# Side-chain swaps in a minibinder against a NUDIX pyrophosphatase

The binder covers a surface of strands and loops on a NUDIX pyrophosphatase from Ignavibacteria. Aromatic and aliphatic side chains lie there among charged residues and exposed backbone groups.

Target sequence: MELNASMIEAHIYRKKNDKIEFLLLKRGEKANYPGIWQMVTGKVKKNENAFETVLREVKEETNLIAEKLFVVPNVNSFYSIADDKVNFVPVFLCLVDEDDEVKISKEHCKFRWVSKAKAKKMVAWTGQQKSLDIIYSYLTKKENQIRFVEIK

The starting design is a helical minibinder of 93 residues: GLNEEVAEILKELYKEVQKAPASYLFKVLLEYKHILVEHARDAGDDSVAETLESLVDDAMSSVQYDDDPKRARHFAEVSVQAMIKAFEQAAKQ

Structure prediction before any mutation:
Amino acid sequence: MELNASMIEAHIYRKKNDKIEFLLLKRGEKANYPGIWQMVTGKVKKNENAFETVLREVKEETNLIAEKLFVVPNVNSFYSIADDKVNFVPVFLCLVDEDDEVKISKEHCKFRWVSKAKAKKMVAWTGQQKSLDIIYSYLTKKENQIRFVEIK
Amino acid sequence: GLNEEVAEILKELYKEVQKAPASYLFKVLLEYKHILVEHARDAGDDSVAETLESLVDDAMSSVQYDDDPKRARHFAEVSVQAMIKAFEQAAKQ
């Protein structure tokens, strides 16, 4: 059994009119699995660490720049029976400016800023839904503990 | 019982995975995740429903993260076969 940690899951949020919104992207018709809504995901390149990958993928897929980057205390995992690998996907959160314009890549056909509740219903994986719950709890609790997981 | 019924639905899924173009494998898996989970919940077995949700999510993740269409089909086929075997064995007990 091999362990593989070559992928990331990156959630993008903004605060607009005191509301927290998450960015979802819809995969285009020519993509491998068209029509699915998800957050930014991607593979770690040679000579990148995971958070460098997050910043690159967010910029490439959305043209956004993270003002703040956080490690989410959740790691999604799955076992691939066919190649006997356990895959780990660390989870990150990016704050972006509410006025920044999204420009999606050719791999996507649409984007939407949505509430947490709507995002949870739109994403296909239970692990990604759990990530949204964890993130939202951290963003809405009056405790200041989330800030010490920031990558500066 | 439920385990036998789930195994039969999984056999239908296996046939669909064999027929579908590689680009549609994710959608086929997602569609059957909803069918299987709803079937188990309608029978009142949330534990089986959660198990099916997890197993199909693993198969979907394996297909999502592989860029090679032949590998993606292989992963889907192996995953669904493993699920069929598990539920057939559970039905015997």
């Amino acid at each position: 059994m091999e362990l593989n940690a070559s992928m990331i899951e990156a959630h993008i949020y903004r605060k607009k009119n005191d509301k927290i919104e998450f960015l979802l992207l819809k995969r285009g018709e020519k993509a491998n699995y068209p029509g699915i809504w998800q957050m930014v995901t991607g593979k770690v390149k040679k000579n990148e660490n995971a958070f460098e990958t997050v910043l690159r993928e967010v910029k490439e897929e959305t043209n956004l720049i993270a003002e703040k980057l956080f490690v989410v205390p959740n790691v999604n995992s799955f076992y691939s029976i066919a190649d006997d690998k356990v895959n780990f996907v660390p989870v990150f959160l990016c704050l972006v400016d509410e006025d920044d314009e999204v420009k999606i890549s050719k791999e996507h056909c649409k984007f939407r800023w949505v509430s947490k509740a709507k995002a949870k219903k739109m994403v296909a994986w239970t692990g990604q839904q759990k990530s949204l719950d964890i993130i939202y709890s951290y963003l809405t609790k009056k405790e200041n503990q989330i800030r010490f997981v920031e990558i500066k | 019982g439920l385990n036998e019924e789930v195994a039969e639905i999984l056999k239908e899924l296996y046939k669909e995975v064999q027929k579908a173009p590689a680009s549609y494998l994710f959608k086929v898996l997602l569609e059957y995740k909803h069918i299987l989970v709803e079937h188990a919940r309608d029978a009142g077995d949330d534990s089986v429903a959660e198990t099916l949700e997890s197993l199909v999510d693993d198969a979907m993740s394996s297909v999502q993260y592989d860029d090679d269409p032949k590998r993606a089909r292989h992963f889907a086929e192996v995953s669904v076969q493993a699920m069929i075997k598990a539920f057939e064995q559970a039905a015997k007990q």

All structures and binding effects described here are computed, not measured. Each variant makes one swap in the parent sequence, meaning the best design up to that point.

## Ser62Val

Ser62Val, in binder helix 3, leaves the ranking essentially unchanged. Serine only grazes target Phe78, Tyr79 and Ser80, whereas valine rests against Phe78 and Ser80. The closer contact brings no evident benefit, and serine stays.

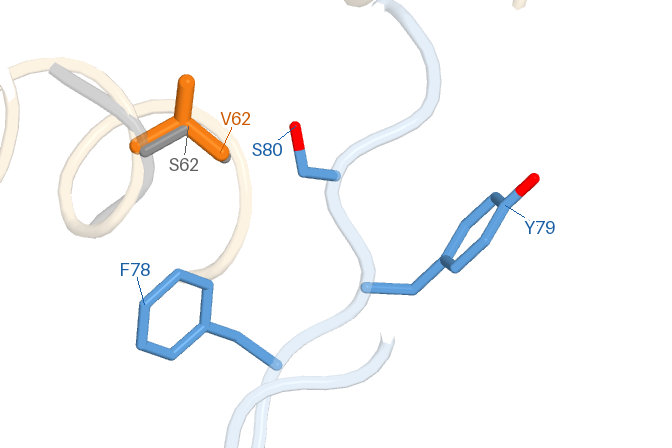
Ser62Val is shown with the old side chain in gray, the new one in orange, and target Phe78, Tyr79 and Ser80 in blue. The close-ups each come from a single predicted structure, whose polar contacts are dashed; only those that persist from model to model count as bonds in the text.

## Gln64Trp

With Gln64Trp, also in helix 3, the design is predicted to bind far more tightly. Glutamine lies against target Trp125 alone. Tryptophan keeps that contact, reaches target Arg27, Tyr33, Ile36 and Gln38, and hydrogen-bonds to Thr41. Nearby, binder Tyr65 gains contact with target Thr41. The broad ring probably fills space that glutamine leaves empty. This variant becomes the parent sequence.

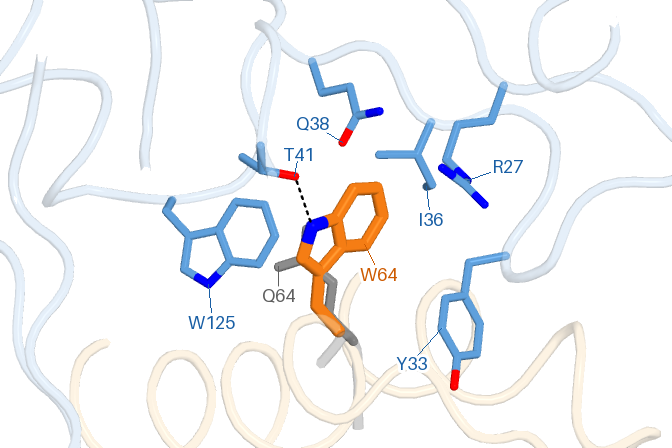
Gln64Trp is shown among target Arg27, Tyr33, Ile36, Gln38, Thr41 and Trp125.

## His74Ile

The calculation disfavors His74Ile in helix 4. Both side chains only skim target Ala82, so local contacts do not explain the result. The cost may be indirect, since binder Tyr65, Asp66 and Asp67 lose interactions with target Thr41, Lys43 and Asn32, respectively. Histidine is retained.

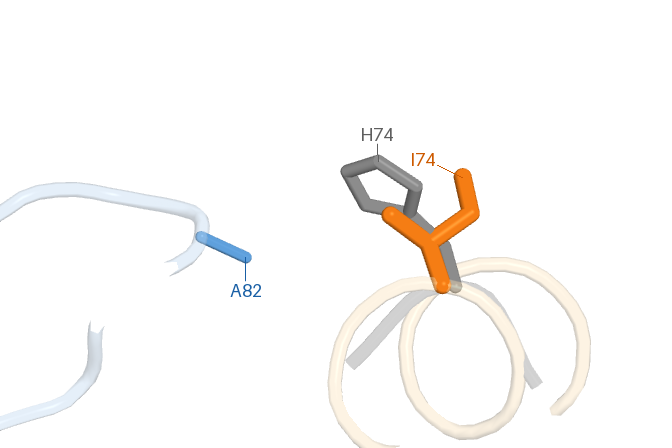
His74Ile appears beside target Ala82.

## Lys27Asn

Lys27Asn, in helix 2, ranks better than the parent sequence. Lysine makes only glancing contact with target Pro34. Asparagine hydrogen-bonds to that residue's backbone and settles against target Tyr33 and Ile36, suggesting that a short polar side chain suits this loop. Among other shifts, binder Asp67 trades a hydrogen bond to target Asn32 for a salt bridge with Lys43. The swap is carried forward.

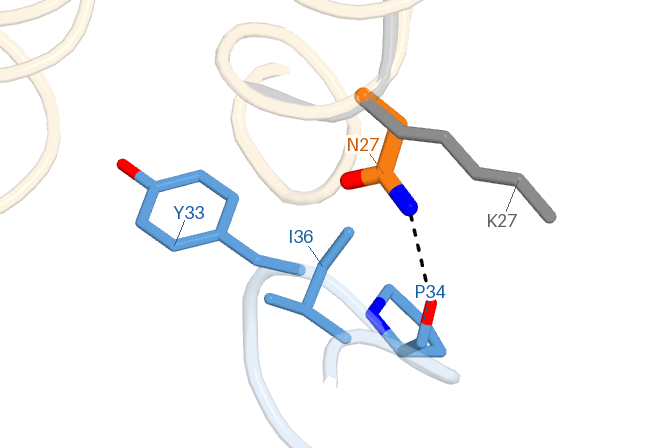
Lys27Asn is drawn with target Tyr33, Pro34 and Ile36.

## Trp64Phe

The Trp64Phe variant ranks about level with the parent sequence. Phenylalanine preserves contact with target Arg27, Tyr33 and Trp125, but gives up Ile36, Gln38 and the hydrogen bond to Thr41. An aromatic ring against the retained residues therefore seems to supply most of the benefit. Tryptophan stays.

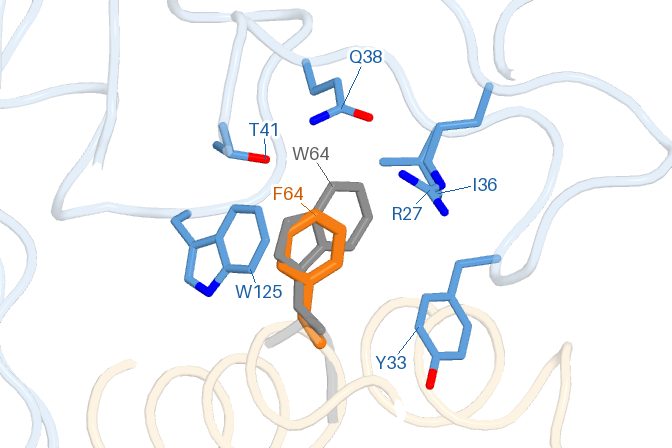
Trp64Phe appears among target Arg27, Tyr33, Ile36, Gln38, Thr41 and Trp125.

## Asn27Leu

Asn27Leu is strongly disfavored by the calculation. Leucine contacts target Tyr33, Pro34 and Ile36, but its side chain cannot form asparagine's hydrogen bond to the Pro34 backbone. Because the two residues are similar in size, a plausible cost is covering a polar backbone group without giving it a partner. Asparagine is kept.

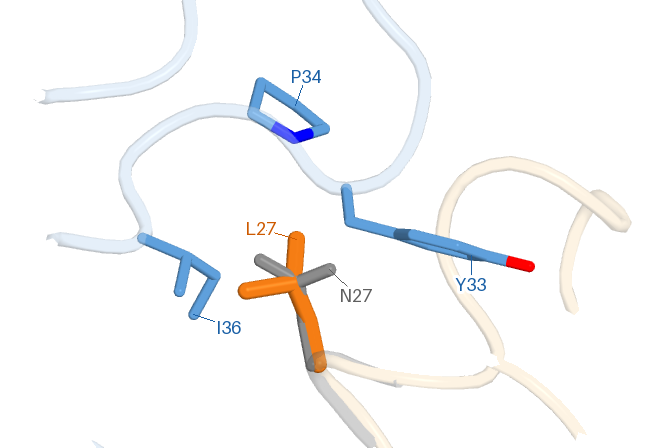
Asn27Leu is shown beside target Tyr33, Pro34 and Ile36.

## Phe75His

The calculation favors Phe75His in helix 4. Phenylalanine lies against target Ala82 and Asp83, while histidine keeps only the Ala82 contact. Elsewhere, binder Ser62 gains a hydrogen bond to target Ser80. That bond may help, and a smaller, more polar ring may be easier to accommodate beside an acidic loop residue. His75 joins the parent sequence.

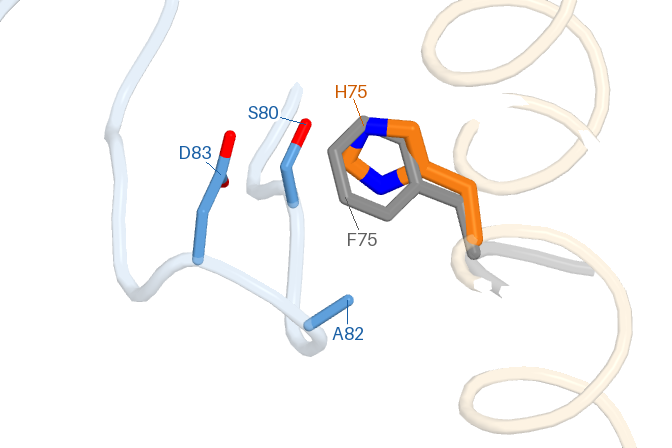
Phe75His is drawn with target Ser80, Ala82 and Asp83.

## Trp64Asn

The Trp64Asn variant is predicted to bind far more weakly. Asparagine still meets target Tyr33 and Trp125, but loses Arg27, Ile36, Gln38 and the bond to Thr41. The small amide apparently cannot replace the ring's surface, and new hydrogen bonds from binder His75 to target Ser80 and Asp83 do not compensate. The swap is dropped.

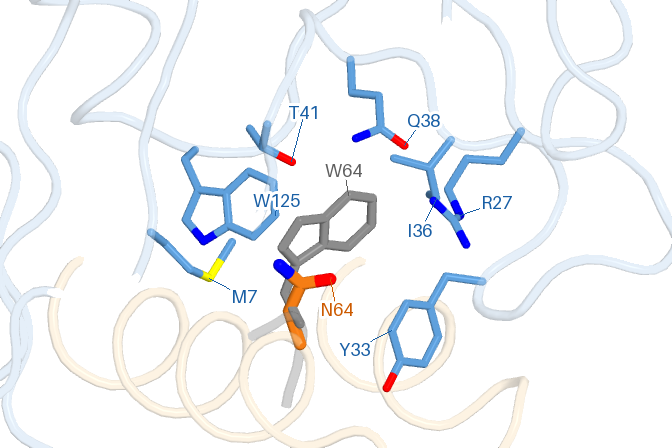
Trp64Asn appears with target residues including Arg27, Tyr33, Thr41 and Trp125.

## Tyr65Trp

Tyr65Trp, in helix 3, is neither favored nor disfavored. Both rings contact target Met7, Thr41, Phe78 and Val89, and the binder backbone keeps its hydrogen bond to target Lys43. Tryptophan adds packing against Gly42 and Lys43, but binder Trp64 loses its contact with target Ile36 and its bond to Thr41. These gains and losses may cancel. Tyrosine remains.

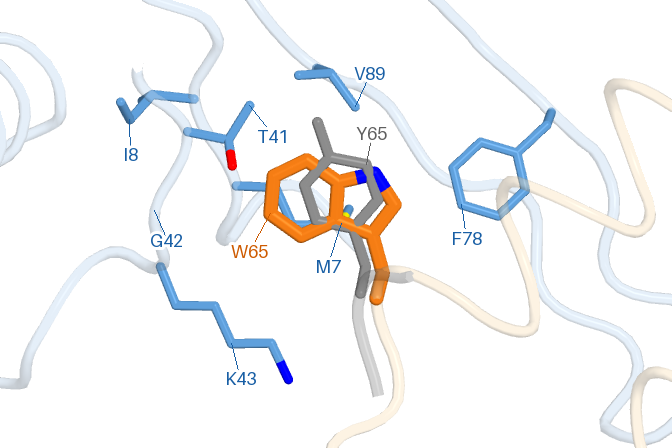
Tyr65Trp is shown with target residues including Met7, Thr41, Gly42, Lys43, Phe78 and Val89.

## Trp64Lys

Trp64Lys ranks worse than the parent sequence. Lysine runs alongside target Tyr33, Thr41 and Trp125 and hydrogen-bonds to Gln38 and Thr41, but no longer reaches Arg27 or Ile36. Its flexible chain probably replaces the ring only in part, and its positive charge may be unwelcome near target Arg27. Tryptophan is retained.

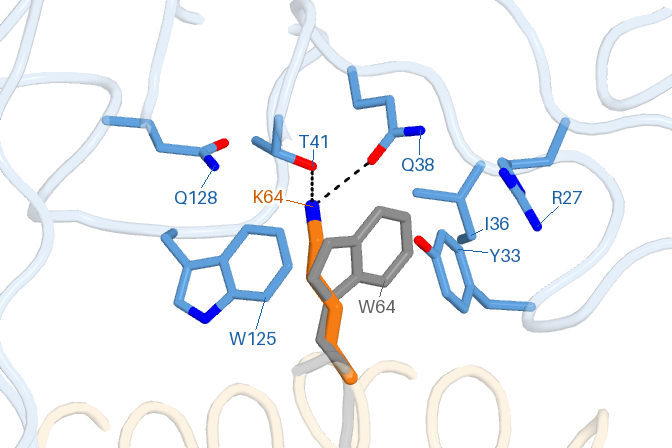
Trp64Lys is drawn with target residues including Arg27, Tyr33, Gln38, Thr41 and Trp125.

## Ser62Tyr

Weaker binding is predicted for Ser62Tyr. In the current parent sequence, serine hydrogen-bonds to target Ser80. Tyrosine instead spreads across target Phe78, Tyr79 and Ser80 and bonds to the Tyr79 backbone, while binder Tyr65 loses contact with target Thr41. Since valine is tolerated in the starting design, the larger ring may be disturbing its neighbors. Serine stays.

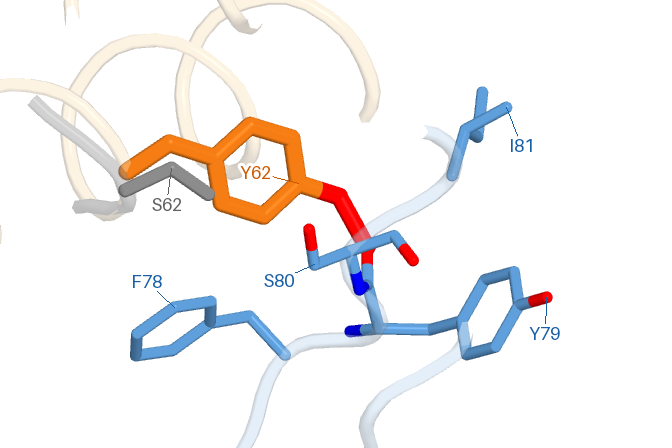
Ser62Tyr appears beside target Phe78, Tyr79, Ser80 and Ile81.

## Asn27Tyr

Asn27Tyr ranks far worse. Tyrosine contacts target Tyr33, Pro34 and Ile36, keeps a hydrogen bond to the Pro34 backbone and adds one to the Tyr33 backbone. However, binder Ser23 loses its contact with target Asn32 and its backbone bond to Tyr33, and binder Tyr24 loses target Pro34. The bulky ring seems to displace the adjoining binder loop, so hydrogen bonding alone appears insufficient here. Asparagine is kept.

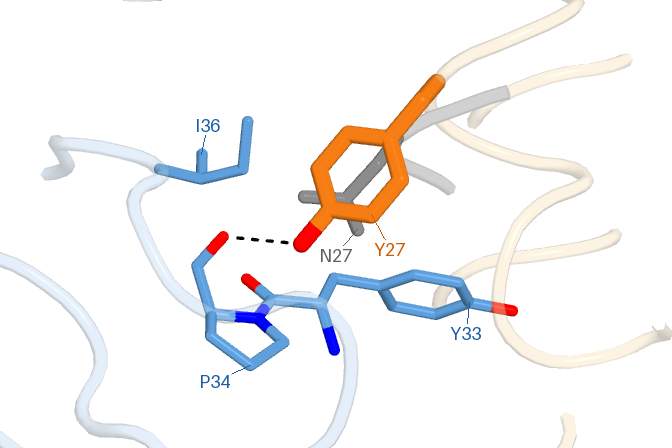
Asn27Tyr is shown with target Tyr33, Pro34 and Ile36.

## Tyr24Ile

Predicted binding hardly changes with Tyr24Ile, in the binder loop before helix 2. Either side chain leans against target Pro34, suggesting that this contact does not require an aromatic ring. The parent sequence keeps tyrosine.

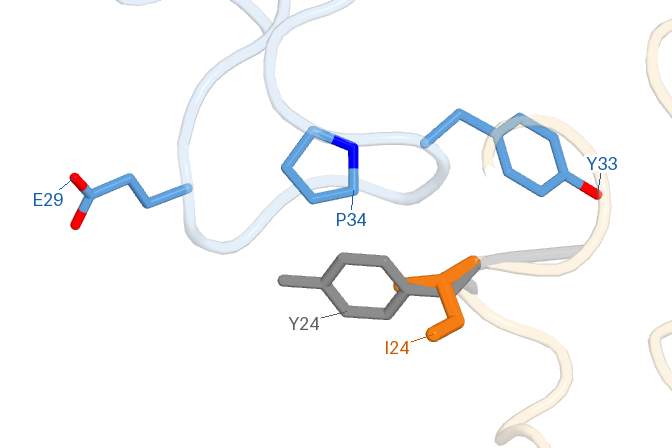
Tyr24Ile is drawn beside target Glu29, Tyr33 and Pro34.

## Leu30Val

The calculation is indifferent to Leu30Val in helix 2. Leucine sits against target Ala124, which the shorter valine scarcely reaches. This particular contact appears to contribute little. Leucine remains.

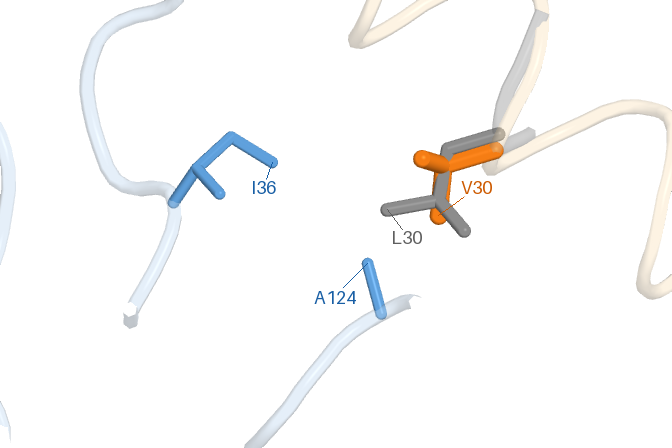
Leu30Val appears with target Ile36 and Ala124.

## Ser79Asn

Ser79Asn, in helix 4, makes no clear difference to the ranking. Both residues merely brush target Ile81. Binder Asp58, Ser62 and Tyr65 lose interactions with target Phe78, Ser80 and Thr41, respectively, which cautions against explaining other outcomes by those contacts alone. The swap is not kept.

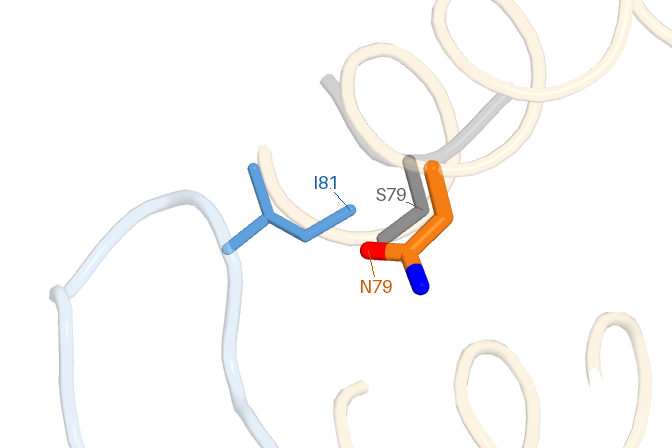
Ser79Asn is shown beside target Ile81.

## Trp64Arg

The calculation strongly disfavors Trp64Arg. Arginine retains contact with target Tyr33 and Trp125 and a hydrogen bond to Thr41, but loses Arg27, Ile36 and Gln38. Binder Tyr65 also loses its contact with target Thr41 and its backbone bond to Lys43. Although flat, the charged guanidinium group seems a poor substitute for an aromatic ring near target Arg27. Tryptophan stays.

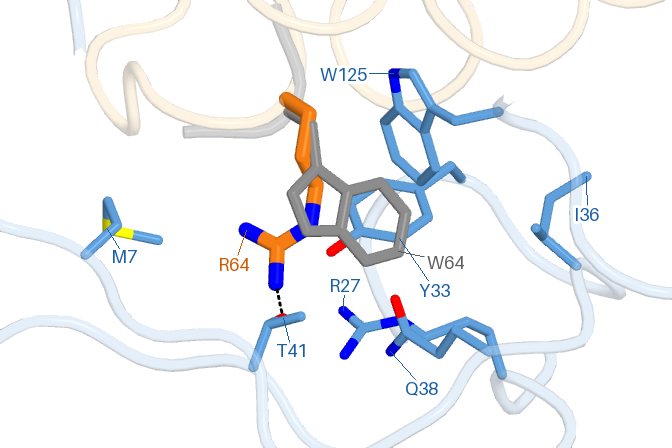
Trp64Arg is drawn with target residues including Arg27, Tyr33, Thr41 and Trp125.

## Lys27Asn, Gln64Trp and Phe75His together

The best design of the series carries these three swaps. It ranks far better than the start, and its interface is predicted with confidence.

Final sequence: GLNEEVAEILKELYKEVQKAPASYLFNVLLEYKHILVEHARDAGDDSVAETLESLVDDAMSSVWYDDDPKRARHHAEVSVQAMIKAFEQAAKQ

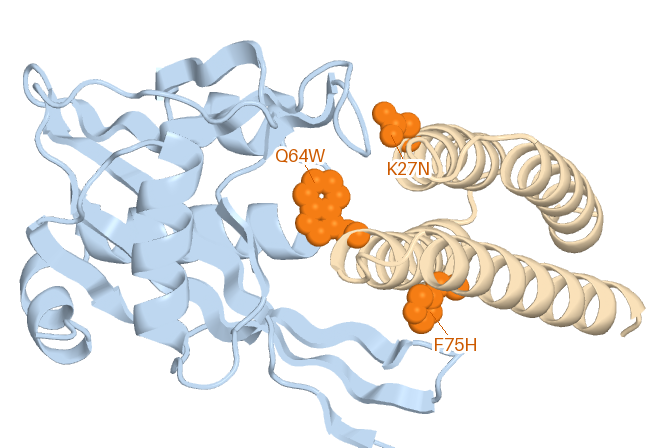
The final complex shows the target in pale blue and the binder in pale orange, with side chains that differ from the start as orange spheres.

## What the predictions favor against this target

The predictions favor an aromatic ring at binder position 64, against target Arg27, Tyr33 and Trp125. Tryptophan and phenylalanine serve about equally, while the amides and positively charged side chains tried there rank worse. Position 27 appears to need a compact polar residue, here asparagine, that bonds to the target Pro34 backbone without displacing the binder's own loop. At position 75, beside target Ala82, histidine is preferred to phenylalanine.

In the modelled interface, binder Phe26, Asp57, Met60 and Ser61 also gather around target Trp125, although no swap tests them. Binder position 65 accepts tyrosine or tryptophan, and positions 24, 30 and 79 tolerate the swaps tried.

The calculations argue against leucine, tyrosine or lysine at binder position 27, tyrosine at 62 and isoleucine at 74. Extra contacts alone do not ensure a better ranking: the favored side chains appear to match the size and polarity of their site while leaving their neighbors well seated.